Editing a minibinder against V-type proton ATPase subunit d 1

The target is V-type proton ATPase subunit d 1 from Osteoglossocephalai, or possibly one domain of it: MPIFSELYFNVDNGYLEGLVRGFKAGILSQGDYLNLVQCETLEDLKLHLQSTDYGSFLANEASPLTVSVIDDKLKEKMVVEFRHMRNQSYEPLASFMDFITVFYAYVKLKEQECRNIVWIAECIAQRHRAKIDNYIPIF

The starting binder has 85 residues: MKRLRRLFVLDEKTLEEIIEILEDIGNQIIRQMLESVERATKGKSEKVRRKALKELRKKTKQRYKQMKIVFKLFKKDDKELKKRR

Predicted complex (target, then binder):
């Protein structure tokens, strides 16, 4: 009797789907991006991001905000998020490659999301609004 | 468009930490797979138990190699992005 087959099959599809949905919920939506591109100042951008999973990540930063500070704090927030994920418990998966694929995809999506935020922030800071919506859509 | 500054790029230290975190998560999952086999074979004959663990160890070695390949590609993609800068 193939013990591995029973172990993997019975645990995996619902768990993996829940994990993927959790990741998607943490990624900025199209509506979020519409709000971000309407910001006129970096302080407006900070306030809109407070309503997202980024929360108060800029709360302790001195005014006036700069793109350099936002860039640095996004990197810090990303590392903190992944440290939190390391501390969670994970169930065995039917396919280890599905696990690797899901986590790798999440890293790449968060990288692109951070690039989009920096792009928008730079357009705000330079008053280059003609190209503010030229970020790369995730969805 | 040279006036629009560099896009968000993970520095090498940050990228290395994220990759270490992903490897730690992968290793946690591998450990739990081994524990699950031990629980599922509790009370079975020694022959059945040894065979199950041997097959899982063989598969986890393959999975570890695959994990390393995927993370190498992740580092390569980020280095290519830095070169465009």
């Amino acid at each position: 009797m193939p013990i591995f087959s029973e172990l993997y099959f019975n645990v995996d599809n619902g768990y993996l789907e829940g994990l993927v949905r959790g990741f998607k919920a943490g990624i900025l939506s199209q509506g979020d991006y519409l709000n971000l591109v309407q910001c006129e100042t970096l302080e407006d951008l900070k306030l809109h991001l407070q309503s997202t999973d980024y929360g108060s990540f800029l709360a302790n930063e001195a005014s006036p905000l700069t793109v350099s500070v936002i860039d640095d704090k996004l990197k810090e927030k990303m590392v903190v998020e992944f440290r939190h994920m390391r501390n969670q418990s994970y169930e065995p998966l039917a396919s280890f490659m599905d696990f690797i694929t899901v986590f790798y995809a999440y890293v790449k999506l968060k990288e692109q999301e951070c690039r989009n935020i920096v792009w928008i922030a730079e357009c705000i800071a330079q008053r280059h609004r003609a190209k503010i919506d030229n970020y790369i859509p995730i969805f | 468009m040279k006036r629009l500054r560099r896009l968000f790029v993970l520095d090498e230290k940050t990228l290395e930490e994220i990759i270490e975190i992903l490897e730690d998560i992968g290793n946690q999952i591998i450990r739990q797979m081994l524990e699950s086999v031990e629980r599922a074979t509790k009370g079975k004959s020694e022959k059945v138990r040894r065979k199950a663990l041997k097959e899982l160890r063989k598969k986890t070695k393959q999975r570890y190699k695959q994990m390393k390949i995927v993370f190498k590609l992740f580092k390569k993609d980020d280095k290519e992005l830095k070169k465009r800068r």

The site is mostly helical. The binder's opening loop runs along target K75, R115 and W119. Its first helix crosses target F82 and F103, beside the charged R83 and R86, and its second lies over target F96, I100 and Y104. All structures and binding outcomes here come from a model, and none is measured. Each variant makes two edits to the binder and is compared with the incumbent, the best design so far.

The first variant, L10P with R63M, is predicted to bind far more weakly. L10 originally rests against target M78 and E111, and R63 against target F96. The model cannot place the variant reliably, though proline's rigid ring may distort the loop.

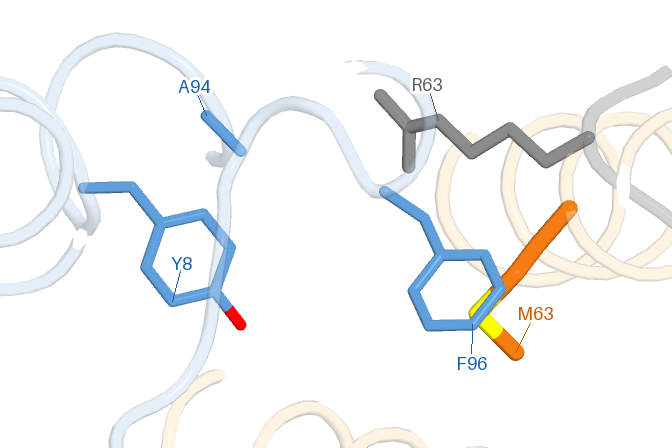
R63M near target Y8, A94 and F96, with the old side chain gray, the new one orange and target residues blue. Here and below, any dashes link polar atoms that lie close in one sampled model; the description keeps to bonds found in a majority of the models.

L10K with R63Q comes out far behind in the prediction, again without a dependable structure. Both variants give up the leucine beside target M78, which suggests that its greasy side chain matters, although neither changes it alone.

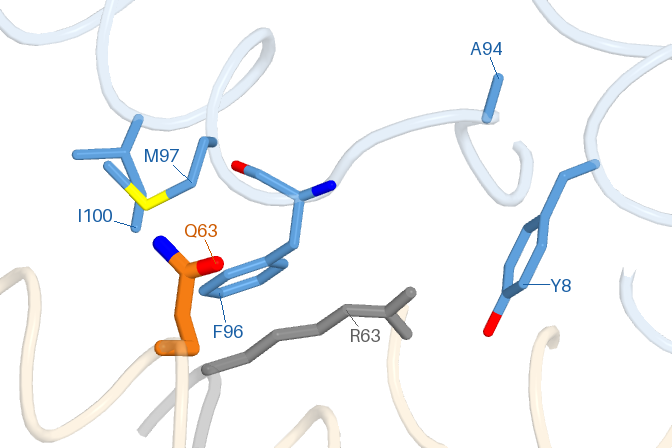
R63Q, overlaid on the earlier pose, near target F96, M97 and I100.

F8R with T14D is predicted to be highly damaging. T14 only grazes target V79, but F8 nestles among target L74, K75, C114, R115 and V118. The new arrangement is uncertain, but arginine would plausibly be repelled by that lysine and arginine.

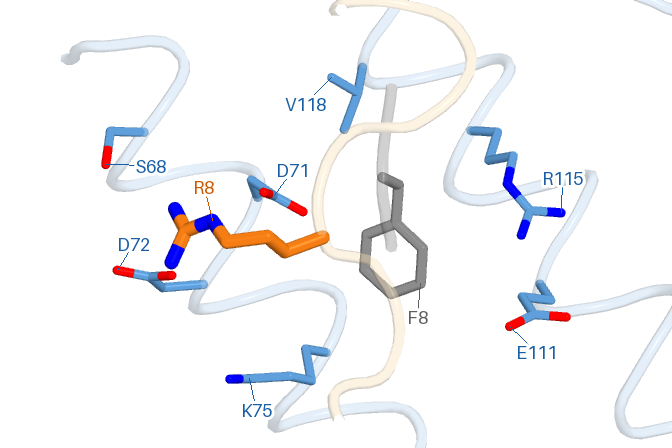
F8R near target K75, E111, R115 and V118.

R5Y with R63M is superior by the score. R5 has no lasting contact, whereas Y5 lies against target W119, E122 and Q126 and hydrogen-bonds to target H128. M63 keeps the contact with target F96, and binder R6 picks up target V67 and S68. The tyrosine probably helps by anchoring the loop, though its effect is not isolated. Both edits enter the incumbent.

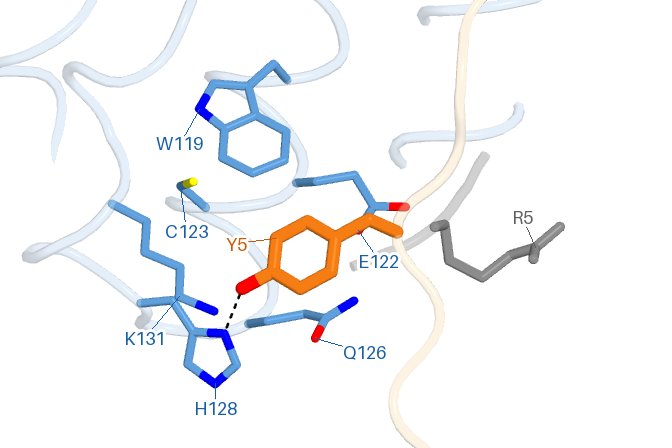
R5Y near target W119, E122, Q126 and H128.

I18M with D77F is predicted to bind much more weakly, and no trustworthy pose emerges. In the incumbent, I18 fits against target F82, F103 and V107, while D77 hydrogen-bonds to target Y104 and forms a salt bridge with target K108. Phenylalanine can make neither bond, and methionine may fit the hydrophobic patch less snugly.

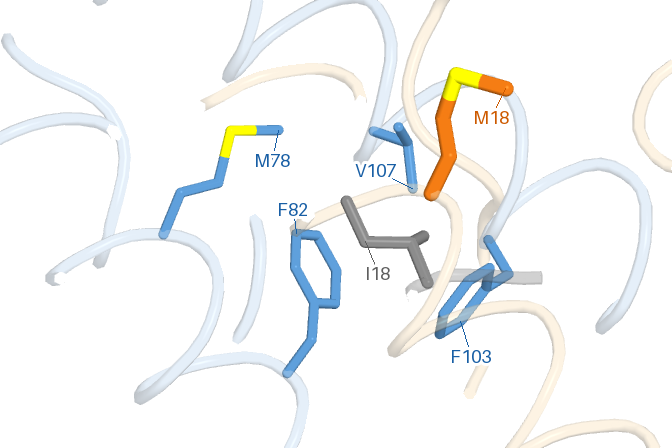
I18M, overlaid on the earlier pose, near target F82, F103 and V107.

F74L with L81F is far inferior by the score. F74 covers target Y104, V107 and K108, while L81 just brushes target R115. The variant has no reliable placement, but leucine may be too small to replace the ring.

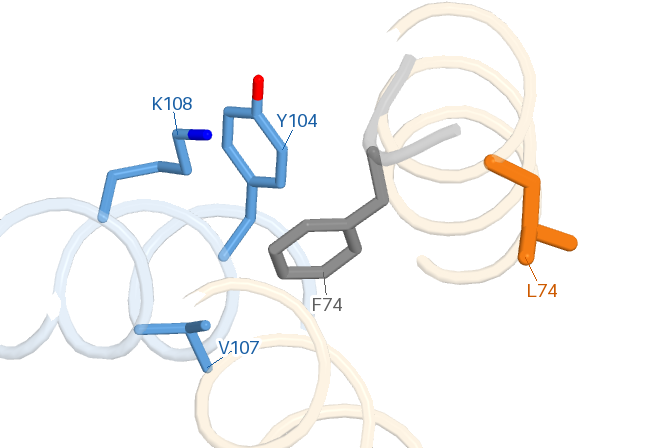
F74L, overlaid on the earlier pose, near target Y104, V107 and K108.

For E17K with K51S, the prediction falls far behind and the binding mode is unresolved. K51 has no regular partner, but E17 forms a salt bridge with target R83. Reversing that charge likely turns attraction into repulsion.

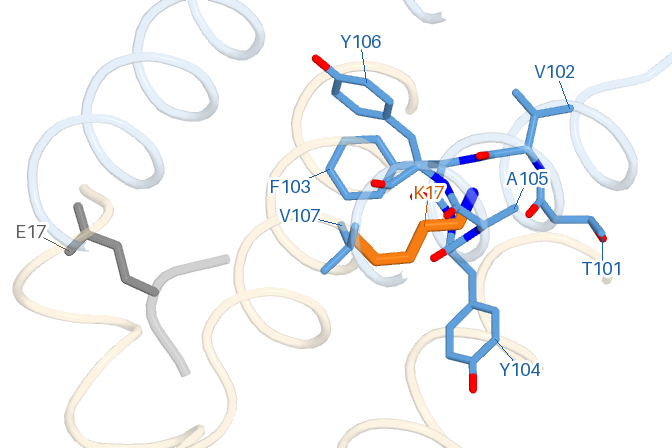
E17K, overlaid on the earlier pose, with target F103, Y104 and V107.

L10I with I21Y is predicted to be severely damaging, leaving no credible pose. Isoleucine's branch near the backbone could alter the fit of position 10 against target M78. Tyrosine, meanwhile, may be too bulky where I21 meets target F82, R83 and R86.

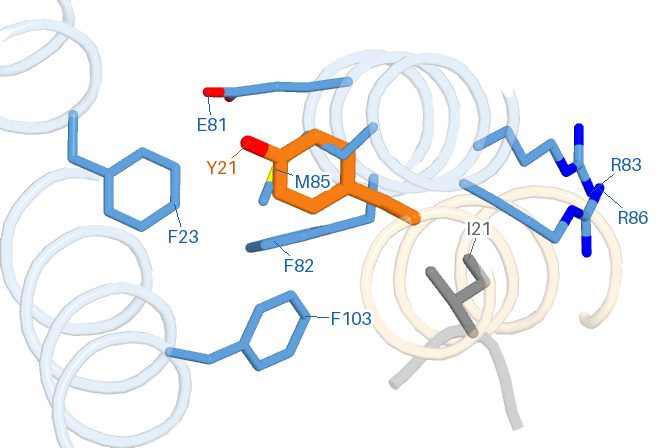
I21Y, overlaid on the earlier pose, near target F82, R83 and R86.

T14V with M67W comes out behind in the prediction. Valine keeps threonine's contact with target V79. M67 lies against both target F96 and I100, but W67 only skims I100, so a flexible chain seems to suit this spot better than a broad, rigid ring.

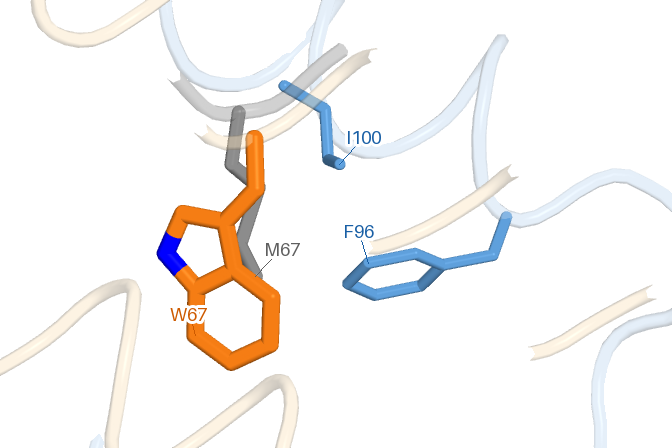
M67W beside target F96 and I100.

R3Y with K59R is predicted to bind far more weakly. Position 59 has no persistent contact either way. R3 hydrogen-bonds to target H128, whereas Y3 lands on target K75, M78, F82 and E111 in a shifted pose, and binder F8 loses target L74. The new contacts appear to come at the expense of the loop's original seating.

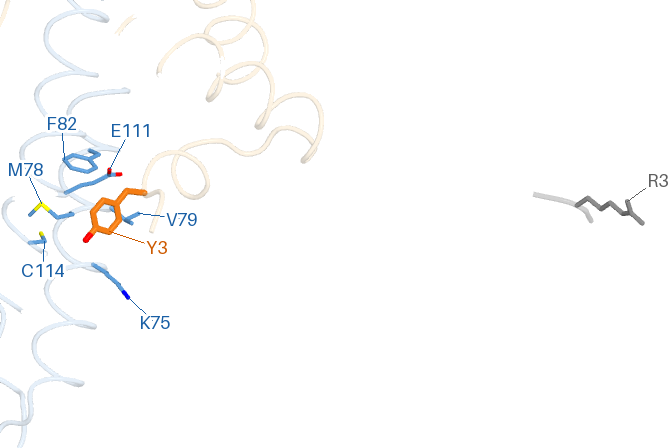
R3Y near target K75, M78, F82 and E111, with the old binder overlaid on the new pose.

I21A with Q32K is predicted to bind far more tightly. Alanine gives up isoleucine's contact with target R83 but still touches target F82 and R86, and its small size may let the helix settle closer. Q32 rests on target P92. K32 keeps that contact, lies along target Y90, and hydrogen-bonds to target S89 and the Y90 backbone, a good use of a long chain with a polar tip. Either edit could drive the gain, and both join the incumbent.

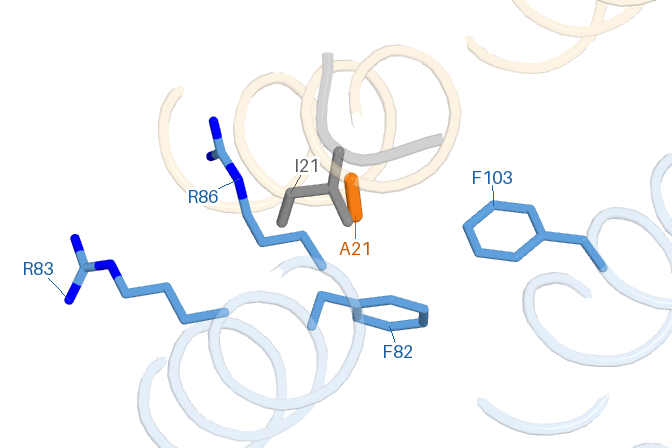
I21A near target F82, R83, R86 and F103.

Y5F with Q66M comes out far behind in the prediction, with no convincing placement. Phenylalanine lacks the hydroxyl that lets Y5 bond to target H128, so the ring alone may not hold the loop. The edit to Q66, which touches target M97, could also contribute.

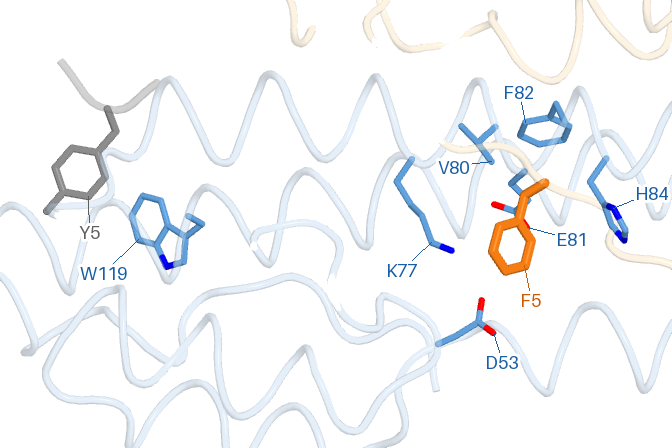
Y5F, overlaid on the earlier pose, with target E81, F82 and W119.

L56A with F74S is inferior by the score. Alanine preserves leucine's contact with target F4. F74 now spans target F103, Y104 and V107, but serine scarcely reaches Y104, and leaving that hydrophobic surface uncovered is the likelier cost.

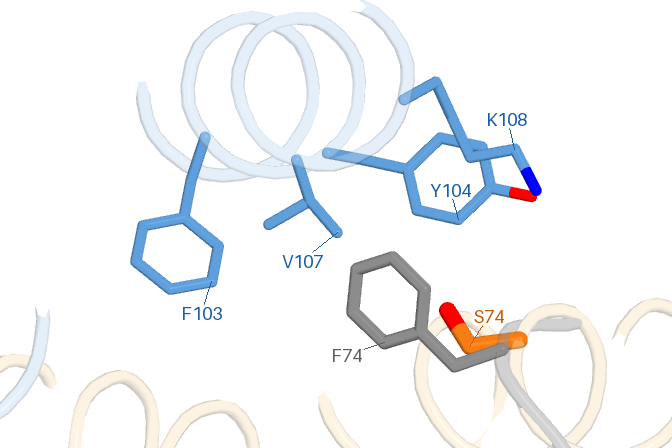
F74S near target F103, Y104 and V107.

K32R with F74Y is predicted to be damaging. Arginine keeps lysine's hydrogen bonds but no longer lies against target Y90. Tyrosine keeps target Y104 and V107 but loses F103, and binder L56 and K59 slip off target F4. Even these conservative edits seem to loosen the fit.

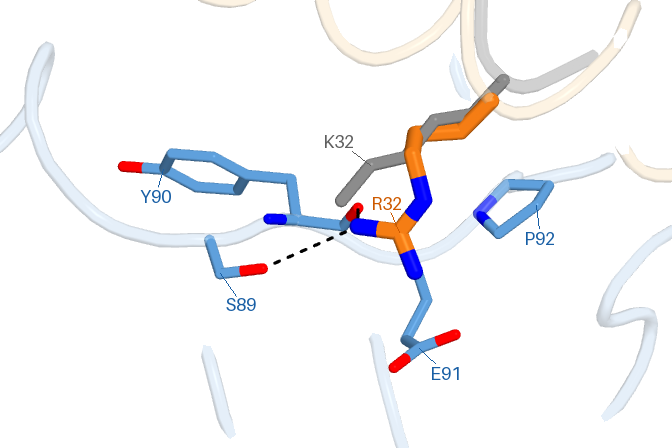
K32R beside target S89, Y90 and P92.

Y5S with I18F is predicted to bind much more weakly. Serine holds none of tyrosine's partners, and binder R6 loses target V67 and S68, so a hydroxyl without the ring's reach seems insufficient. F18 keeps target F82 and V107 but loses F103 despite its larger size.

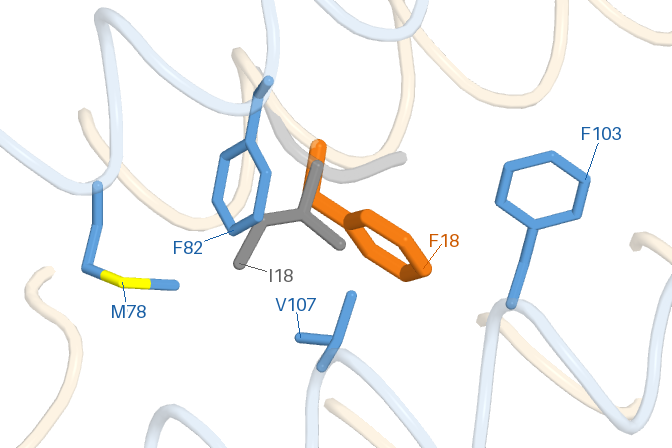
I18F near target M78, F82, F103 and V107.

T14Y with E55V is far inferior by the score. Position 55 touches target F4 with either side chain. T14 sits on target M78 and V79, while Y14 trades V79 for F82, and binder Y5 loses target E122, C123 and Q126. The added bulk may pry the neighboring loop out of place.

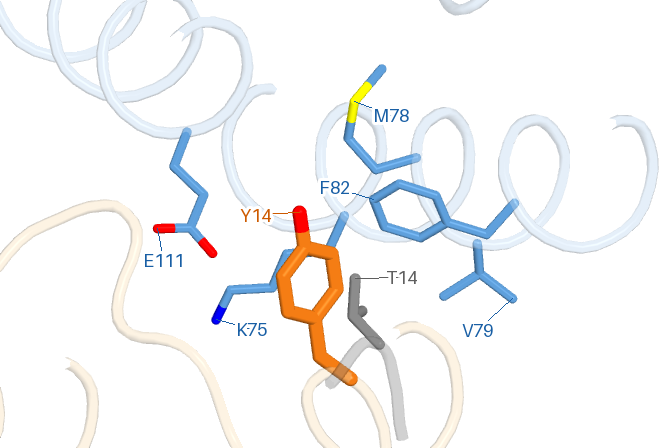
T14Y near target M78, V79 and F82.

Y5H with A21E comes out far behind in the prediction, and the binder adopts a different pose. H5 leaves the patch around target W119 and only grazes target R115. E21 gains a salt bridge with target R86 but loses alanine's contact with target F82. The new charge pair apparently cannot offset these losses.

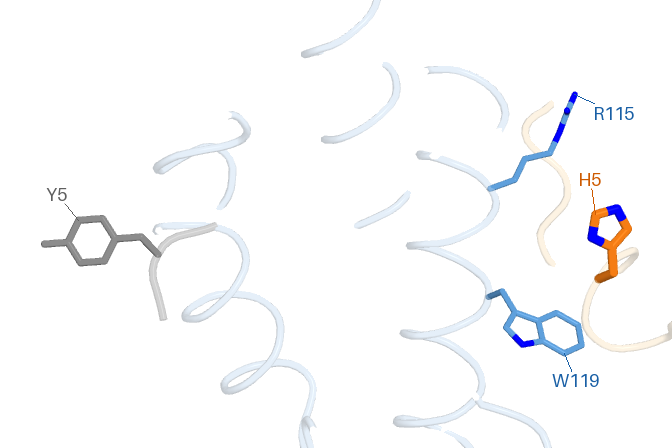
Y5H with target R115 and W119, the old binder overlaid on the new pose.

The best design overall carries R5Y, I21A, Q32K and R63M. It is predicted to bind far more tightly than the start, with a confidently modelled interface: MKRLYRLFVLDEKTLEEIIEALEDIGNQIIRKMLESVERATKGKSEKVRRKALKELRKKTKQMYKQMKIVFKLFKKDDKELKKRR

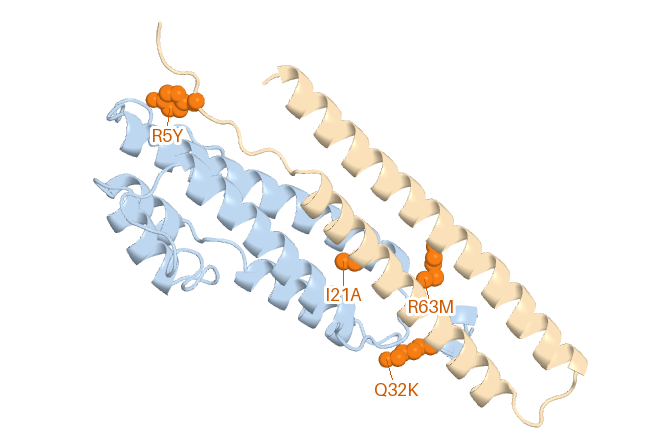
The final complex, with the target pale blue, the binder pale orange and side chains that differ from the start as orange spheres.

Because the edits come in pairs, the preference at any one position is an inference. In the binder's opening loop, the predictions favor tyrosine at 5, with a ring for target W119 and a hydroxyl for target H128. They also favor keeping phenylalanine at 8 near target L74 and V118, and leucine at 10 against target M78.

On the first helix, they favor small residues at 14 and 21, isoleucine at 18 against target F82 and F103, and an acid at 17 facing target R83 and R86. Lysine at 32 suits the target loop from S89 to P92. On the second helix, they favor methionines at 63 and 67 over target F96, phenylalanine at 74 across target F103, Y104 and V107, and aspartate at 77 beside target K108.

The predictions argue against positive charge at 8 or 17, bulky rings at 14, 21 or 67, and edits that unseat the opening loop. Even close substitutes at 5, 10 and 74 appear only in variants that lose ground.